# Side-chain changes in a minibinder against a Deinococcus XRE-family protein

Target, a putative XRE-family transcriptional regulator from Deinococcus: MPARKPQPTDPLVQEVRIRVGQRIRELRLAKGMNQDEFAAAAGIHRTHPGKLENAQIDPQLSTLVKVASALGVRVDELLT

Starting design, a 92-residue minibinder: MRFFTLEFIDELERELLREFEGDSEVARVFREMVALARRAQRNGDVSKVAQIFYYFYYMAKEELEGDGDSRDLRYLLRFLERFLERYERRRQ

Structure prediction before any mutation:
């Protein structure tokens, strides 16, 4: 089993969280959607787009799938 | 030295077909992980993929500790643990 449990302040986790937020914002704006429109298209809570984009929360796995589908990309495009 | 061998990636794909039901959201994540590993096998970009797999591990652990426990989630966690153990061993 892995020797340590990742933490929210772990540089690895924080780096990916920030990158996900940046990609979501870039792709949402490229599609011309505001955050409320994006939340509706993705089927997520109305407060989540802002929190995700500002790296204030981590998405659940289901949220990543929903967000990627709404943005028309693969999940890995949100994380790279 | 290549971290992602073709043999390793073939095993990931076989596990997807064997262990994950239909088109569940967790199965979709696992499918994306296999695709990432295949691309890293071809181009050698292992460290970014490892970062992504650590993040998936973190997210899956948080989801399991909450109300998201499922058969598919438990299998995903087992895969991520095996991957990360192999990755950490090779880095040492």
């Amino acid at each position: 089993m892995p020797a340590r449990k990742p933490q929210p302040t772990d540089p690895l986790v924080q780096e990916v969280r920030i990158r996900v937020g940046q990609r979501i914002r870039e792709l949402r704006l490229a599609k011309g959607m505001n955050q409320d429109e994006f939340a509706a298209a993705a089927g997520i809570h109305r407060t989540h787009p802002g929190k995700l984009e500002n790296a204030q929360i981590d998405p659940q796995l289901s949220t990543l799938v929903k967000v990627a589908s709404a943005l028309g990309v693969r999940v890995d495009e949100l994380l790279t | 030295m290549r971290f992602f061998t073709l043999e390793f990636i073939d095993e990931l794909e076989r596990e997807l077909l064997r262990e994950f039901e239909g088109d569940s959201e967790v199965a979709r994540v696992f499918r994306e992980m296999v695709a990432l590993a295949r691309r890293a096998q071809r181009n050698g970009d292992v460290s970014k993929v490892a970062q992504i797999f650590y993040y998936f591990y973190y997210m899956a652990k948080e989801e399991l500790e909450g109300d998201g426990d499922s058969r598919d989630l438990r299998y995903l966690l087992r895969f991520l643990e095996r991957f990360l153990e192999r990755y950490e061993r090779r880095r040492q």

Binder helices 2 and 3 lay across a hydrophobic patch that included target L12, V13, V16, L61, V75 and L79. Around it were the target's acidic E15, D58 and D76, its basic R17, R19 and R74, and an N-terminal loop carrying P6 and P8. All structures here were modeled, and every effect on binding is a prediction drawn from them.

## 1. E25D, V29A and R39Q

This helix 2 mutant ranked level with the starting design and was set aside. Binder D25 still touched target S62 and added V65, A29 only grazed target L61, and Q39 gave up the salt bridge to target D76. New packing by helix 3 may have offset the losses.

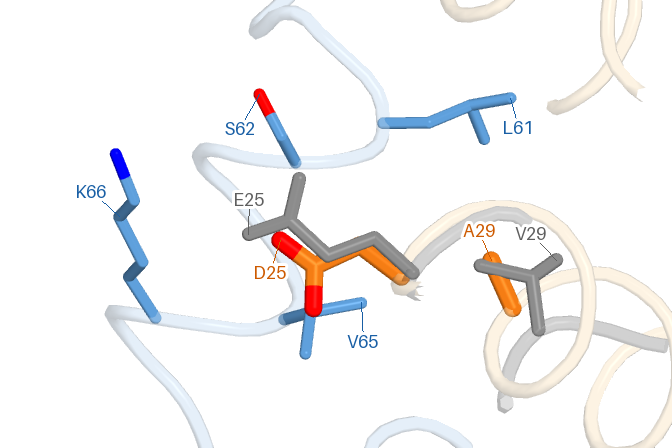
E25D and V29A beside target L61, S62, V65 and K66, with old side chains gray, new ones orange and target residues blue. The close-ups each come from a single predicted structure, whose polar contacts are dashed; the text follows the consensus of the predictions, so the two can differ.

## 2. E32L, R39Y and E63W

The mutant scored far below the starting design. It could not be docked reliably, so its contacts were unknown. The changes replaced binder side chains that had packed against target R74 and V75, paired with D76, and hydrogen-bonded to the L61 backbone. Hydrophobic replacements may have suited these partly polar surroundings poorly.

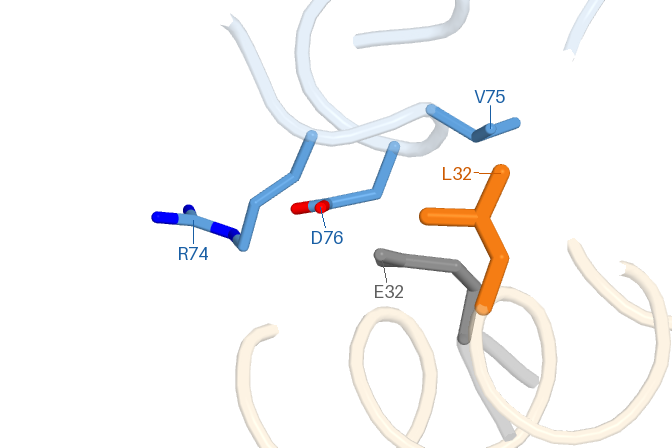
E32L, laid onto the earlier pose, near target R74, V75 and D76.

## 3. Q51F, Y54W and E65W

These helix 3 changes were computed to be strongly unfavorable, and no dependable complex emerged. Binder Q51 had hydrogen-bonded to target E15 and R19, which phenylalanine cannot do. Tryptophan may also have crowded target L12, where binder Y54 had rested.

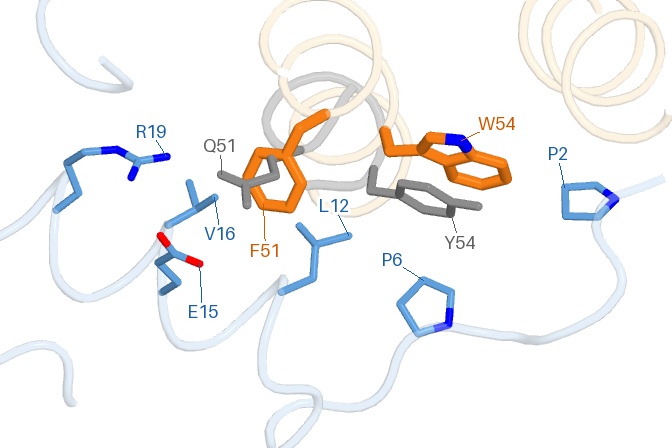
Q51F and Y54W, laid onto the earlier pose, near target L12, E15, V16 and R19.

## 4. R39N, Y55I and L84H

This mutant ranked far worse than the starting design, with its placement uncertain. Binder Y55 had covered target V13, V16, R17 and L79 while hydrogen-bonding to D58. Isoleucine lacks both that reach and the hydroxyl, a plausible cost, though the other changes may have contributed.

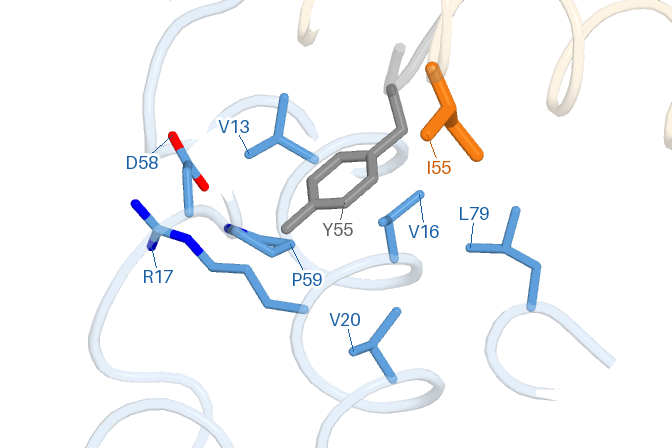
Y55I with target V13, V16, R17, D58 and L79.

## 5. M59L and K61E

The pair was expected to help, and the mutant became the best design so far. Binder L59 kept methionine's packing on target P59 and L61, exchanging L64 for D58. Binder K61 had made no stable contact, whereas E61 met target K5, so the charge reversal probably suited that basic loop. Binder Y54 also gained a hydrogen bond to target D10. Neither change was tested alone.

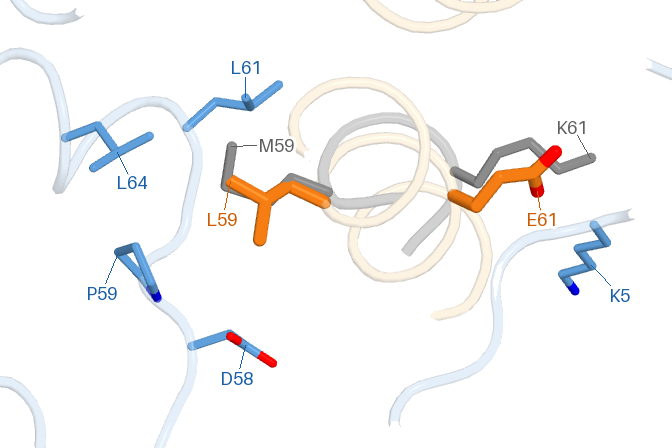
M59L and K61E with target K5, D58, P59, L61 and L64.

## 6. Q51K and Y58R

Scoring about even with mutant 5, this pair was not retained. Binder K51 stayed against target L12 and formed a salt bridge with E15. Binder R58 kept tyrosine's contacts with target P6, P8 and V13 but lost Q7 and the hydrogen bond to D58. Gain and loss may have canceled.

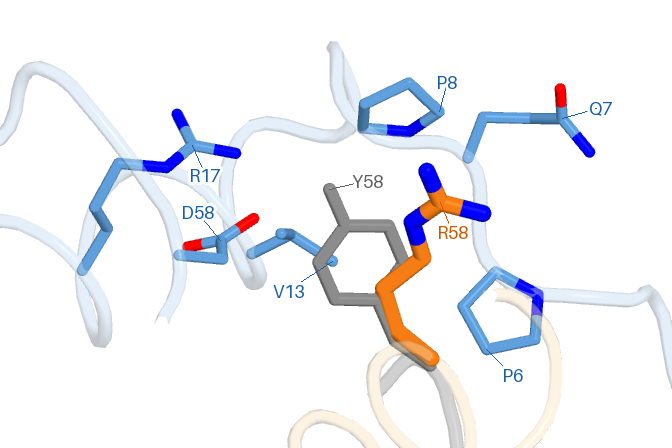
Y58R with target P6, Q7, P8, V13 and D58.

## 7. V49A and E61L

The mutant ranked worse than mutant 5. Binder position 49 had no lasting target contact either way. Binder L61 packed on target K5 and P6, but the acidic charge was gone, and binder E65 lost its salt bridge to K5. This suggested that charge pairing served the loop better than added hydrophobic contact.

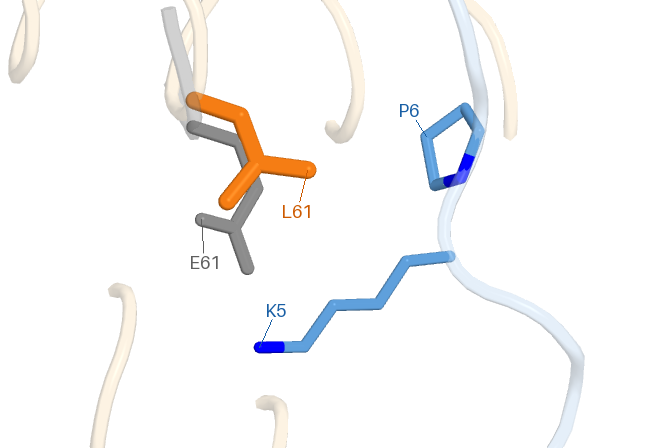
E61L beside target K5 and P6.

## 8. L36A, Q51K and L77A

This combination scored above mutant 5 and replaced it as the best design so far. Binder K51 again paired with target E15, this time with binder Y58 intact. A36 drew back from target D76, perhaps sparing the carboxylate a hydrophobic neighbor, and binder I52 gained target T80. Binder position 77 lay outside the interface. The credit could not be divided among the changes.

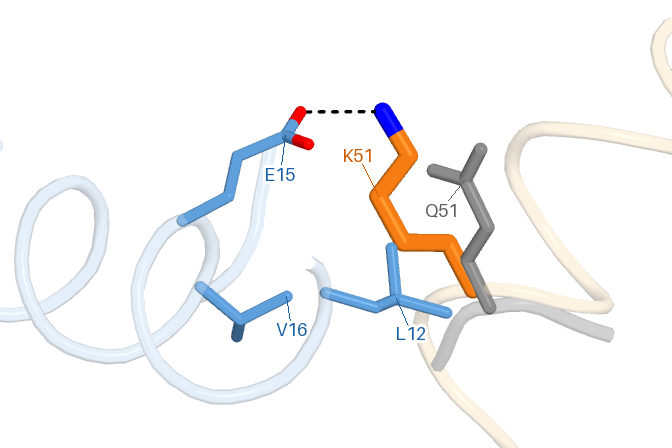
Q51K with target L12, E15 and V16.

## 9. R28V, K51F and Y58W

Relative to mutant 8, these changes were expected to hurt badly, and the binder's position became uncertain. They removed binder R28's hydrogen bond to target S69, K51's salt bridge to target E15, and the Y58 hydroxyl that had bonded to target R17 and D58. Any of these losses could have mattered.

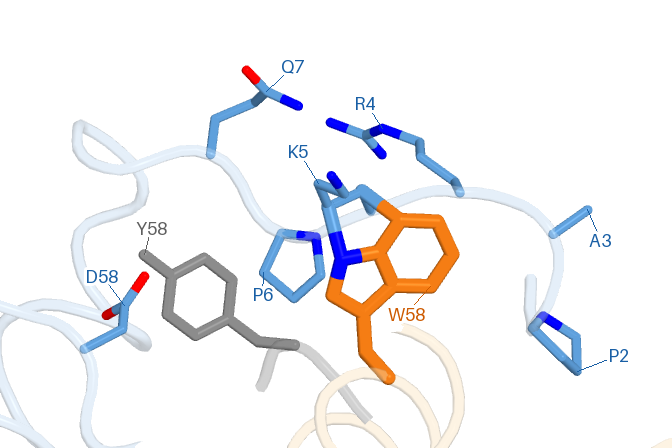
Y58W with target residues P2 to Q7 and D58.

## 10. E32K, E61D and E63Y

The mutant ranked far below mutant 8 and yielded no trustworthy complex. Binder K32 removed a like charge near target D76 but may have introduced another near R74. The shorter D61 may have fallen short of target K5, and Y63 may have fitted poorly where glutamate had bonded to the target L61 backbone.

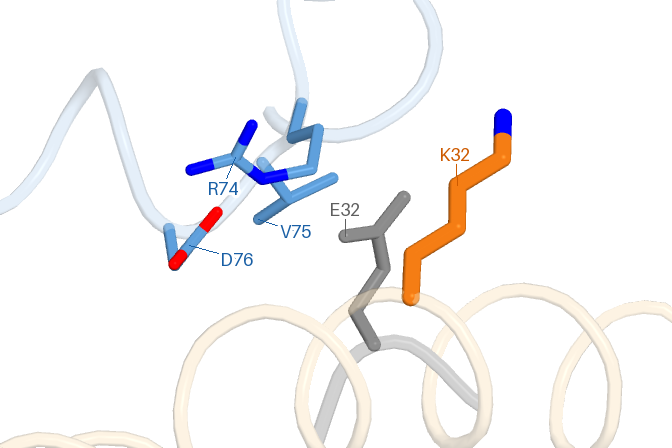
E32K, laid onto the earlier pose, near target R74, V75 and D76.

## 11. E32Q, R39A and Y58R

Together these were computed to be highly unfavorable against mutant 8. Binder Q32 hydrogen-bonded to the target V75 backbone and R58 formed a salt bridge with target D58, but A39 lost target R74 and D76. Binder Y54's bond to target D10 also disappeared. Since mutants 1 and 6 had tolerated replacing R39 or Y58, the contacts did not fully explain so large a drop.

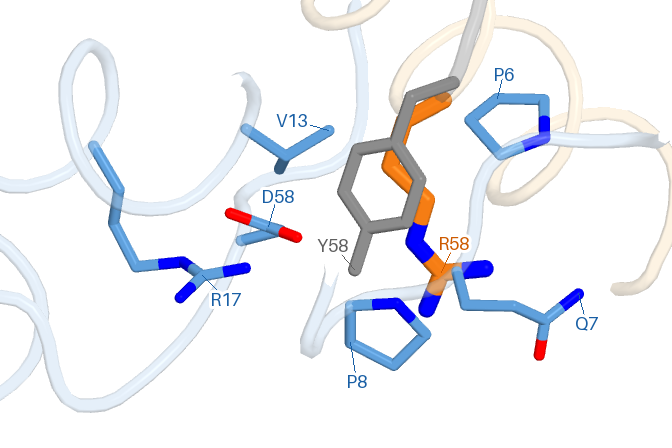
Y58R with target P6, P8, V13, R17 and D58.

## 12. R28K, K48Y and Y58L

This mutant scored far below the best design so far, and its binding mode was unresolved. Binder R28 had touched target V65 and S69, and K48 had touched T80. Leucine at binder position 58 offered neither a ring for target P6 and P8 nor a polar tip for D58, one possible cause.

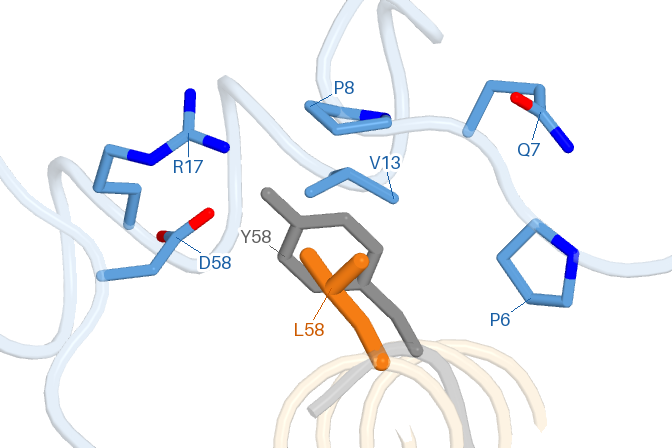
Y58L with target P6, Q7, P8, V13 and D58.

## 13. E32Y, K51T and I52A

The changes were expected to hurt relative to mutant 8. Binder Y32 preserved packing on target R74 and V75, but T51 lost target L12 and the E15 salt bridge, and A52 kept target L79 without T80. The shortened helix 3 side chains seemed the likelier cause.

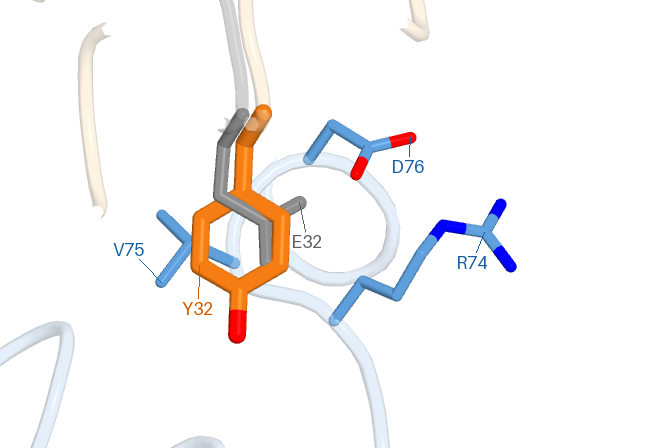
E32Y with target R74, V75 and D76.

## 14. Y55F, L73A and E85D

The mutant ranked much worse than mutant 8. Binder F55 still covered target V13, V16 and L79, and added R17, but could not hydrogen-bond to D58. Binder positions 73 and 85 had only brushed the target. The missing hydroxyl was therefore the leading suspect, although L73A could have disturbed the binder's own packing.

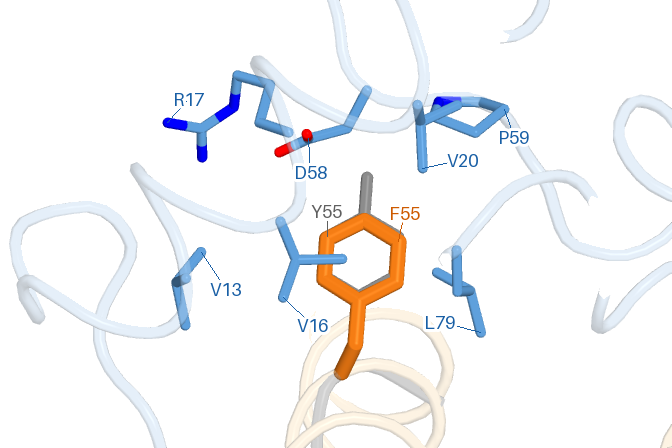
Y55F with target V13, V16, R17, D58 and L79.

## 15. Y55R, E63F and E85M

This set was computed to be very unfavorable beside mutant 8, with no convincing docked structure. Binder R55 would have brought a charge onto target V13, V16 and L79, close to R17. Binder F63 could not reproduce glutamate's hydrogen bond to the target L61 backbone. Either might have undermined the interface.

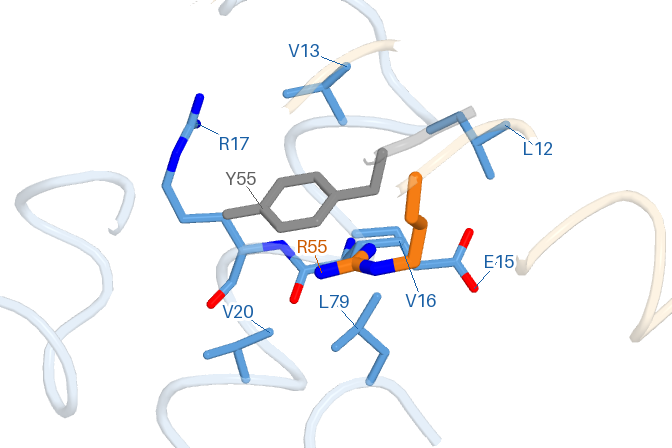
Y55R, laid onto the earlier pose, near target V13, V16, R17 and L79.

## 16. V29I, E32Q and K48R

The mutant scored above mutant 8 and was adopted. Binder K48 had only packed on target T80, whereas R48 also covered L79, formed a salt bridge with D76 and hydrogen-bonded to the D76 and L79 backbone, despite nearby target R74. Arginine's broad guanidinium group suits such clustered oxygens. Binder I29 extended from target L61 to V65, and Q32, now barely in contact, removed a negative charge near target D76. Each may have contributed.

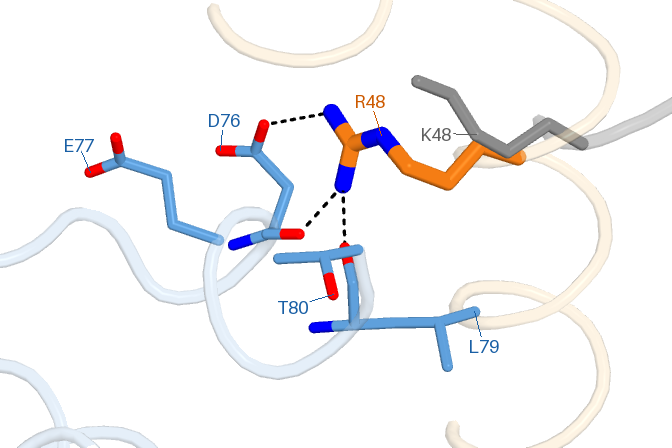
K48R with target D76, E77, L79 and T80.

## What the target wants from a binder

Mutant 16 was the best design overall: MRFFTLEFIDELERELLREFEGDSEVARIFRQMVAAARRAQRNGDVSRVAKIFYYFYYLAEEELEGDGDSRDLRYLARFLERFLERYERRRQ

It carried V29I, E32Q, L36A, K48R, Q51K, M59L, K61E and L77A, ranked far better than the starting design, and had a confidently predicted interface.

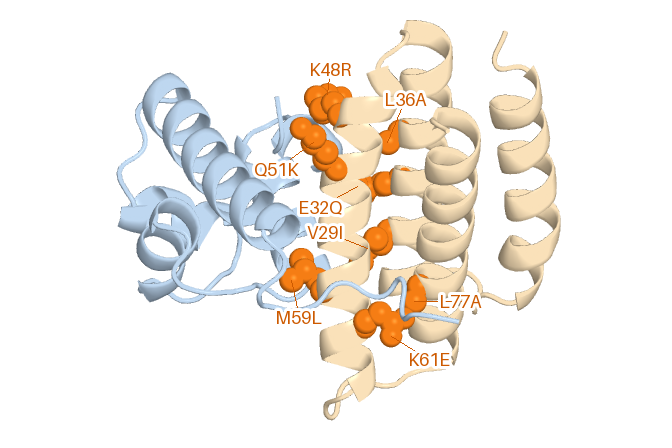
The final complex, with the target pale blue, the binder pale orange and side chains that differ from the start as orange spheres.

The predictions favored an aromatic and aliphatic center. Binder Y55 and Y58 packed around target V13 and hydrogen-bonded to D58, while Y54 bonded to target D10. Binder I29, F56 and L59 surrounded target L61, and I52 covered target L78 and L79.

At the rim, they favored complementary charge: binder R39 and R48 for target D76, K51 for target E15, and E61 and E65 for target K5. Binder E63 supplied a hydrogen bond to the target L61 backbone, and the best design had neutral Q32 and small A36 near target D76.

The predictions argued against replacing binder Y55, placing aromatics at binder positions 51 or 63, shortening 51 and 52, or making 61 hydrophobic. Because changes always came in groups, these preferences remained inferences rather than isolated effects.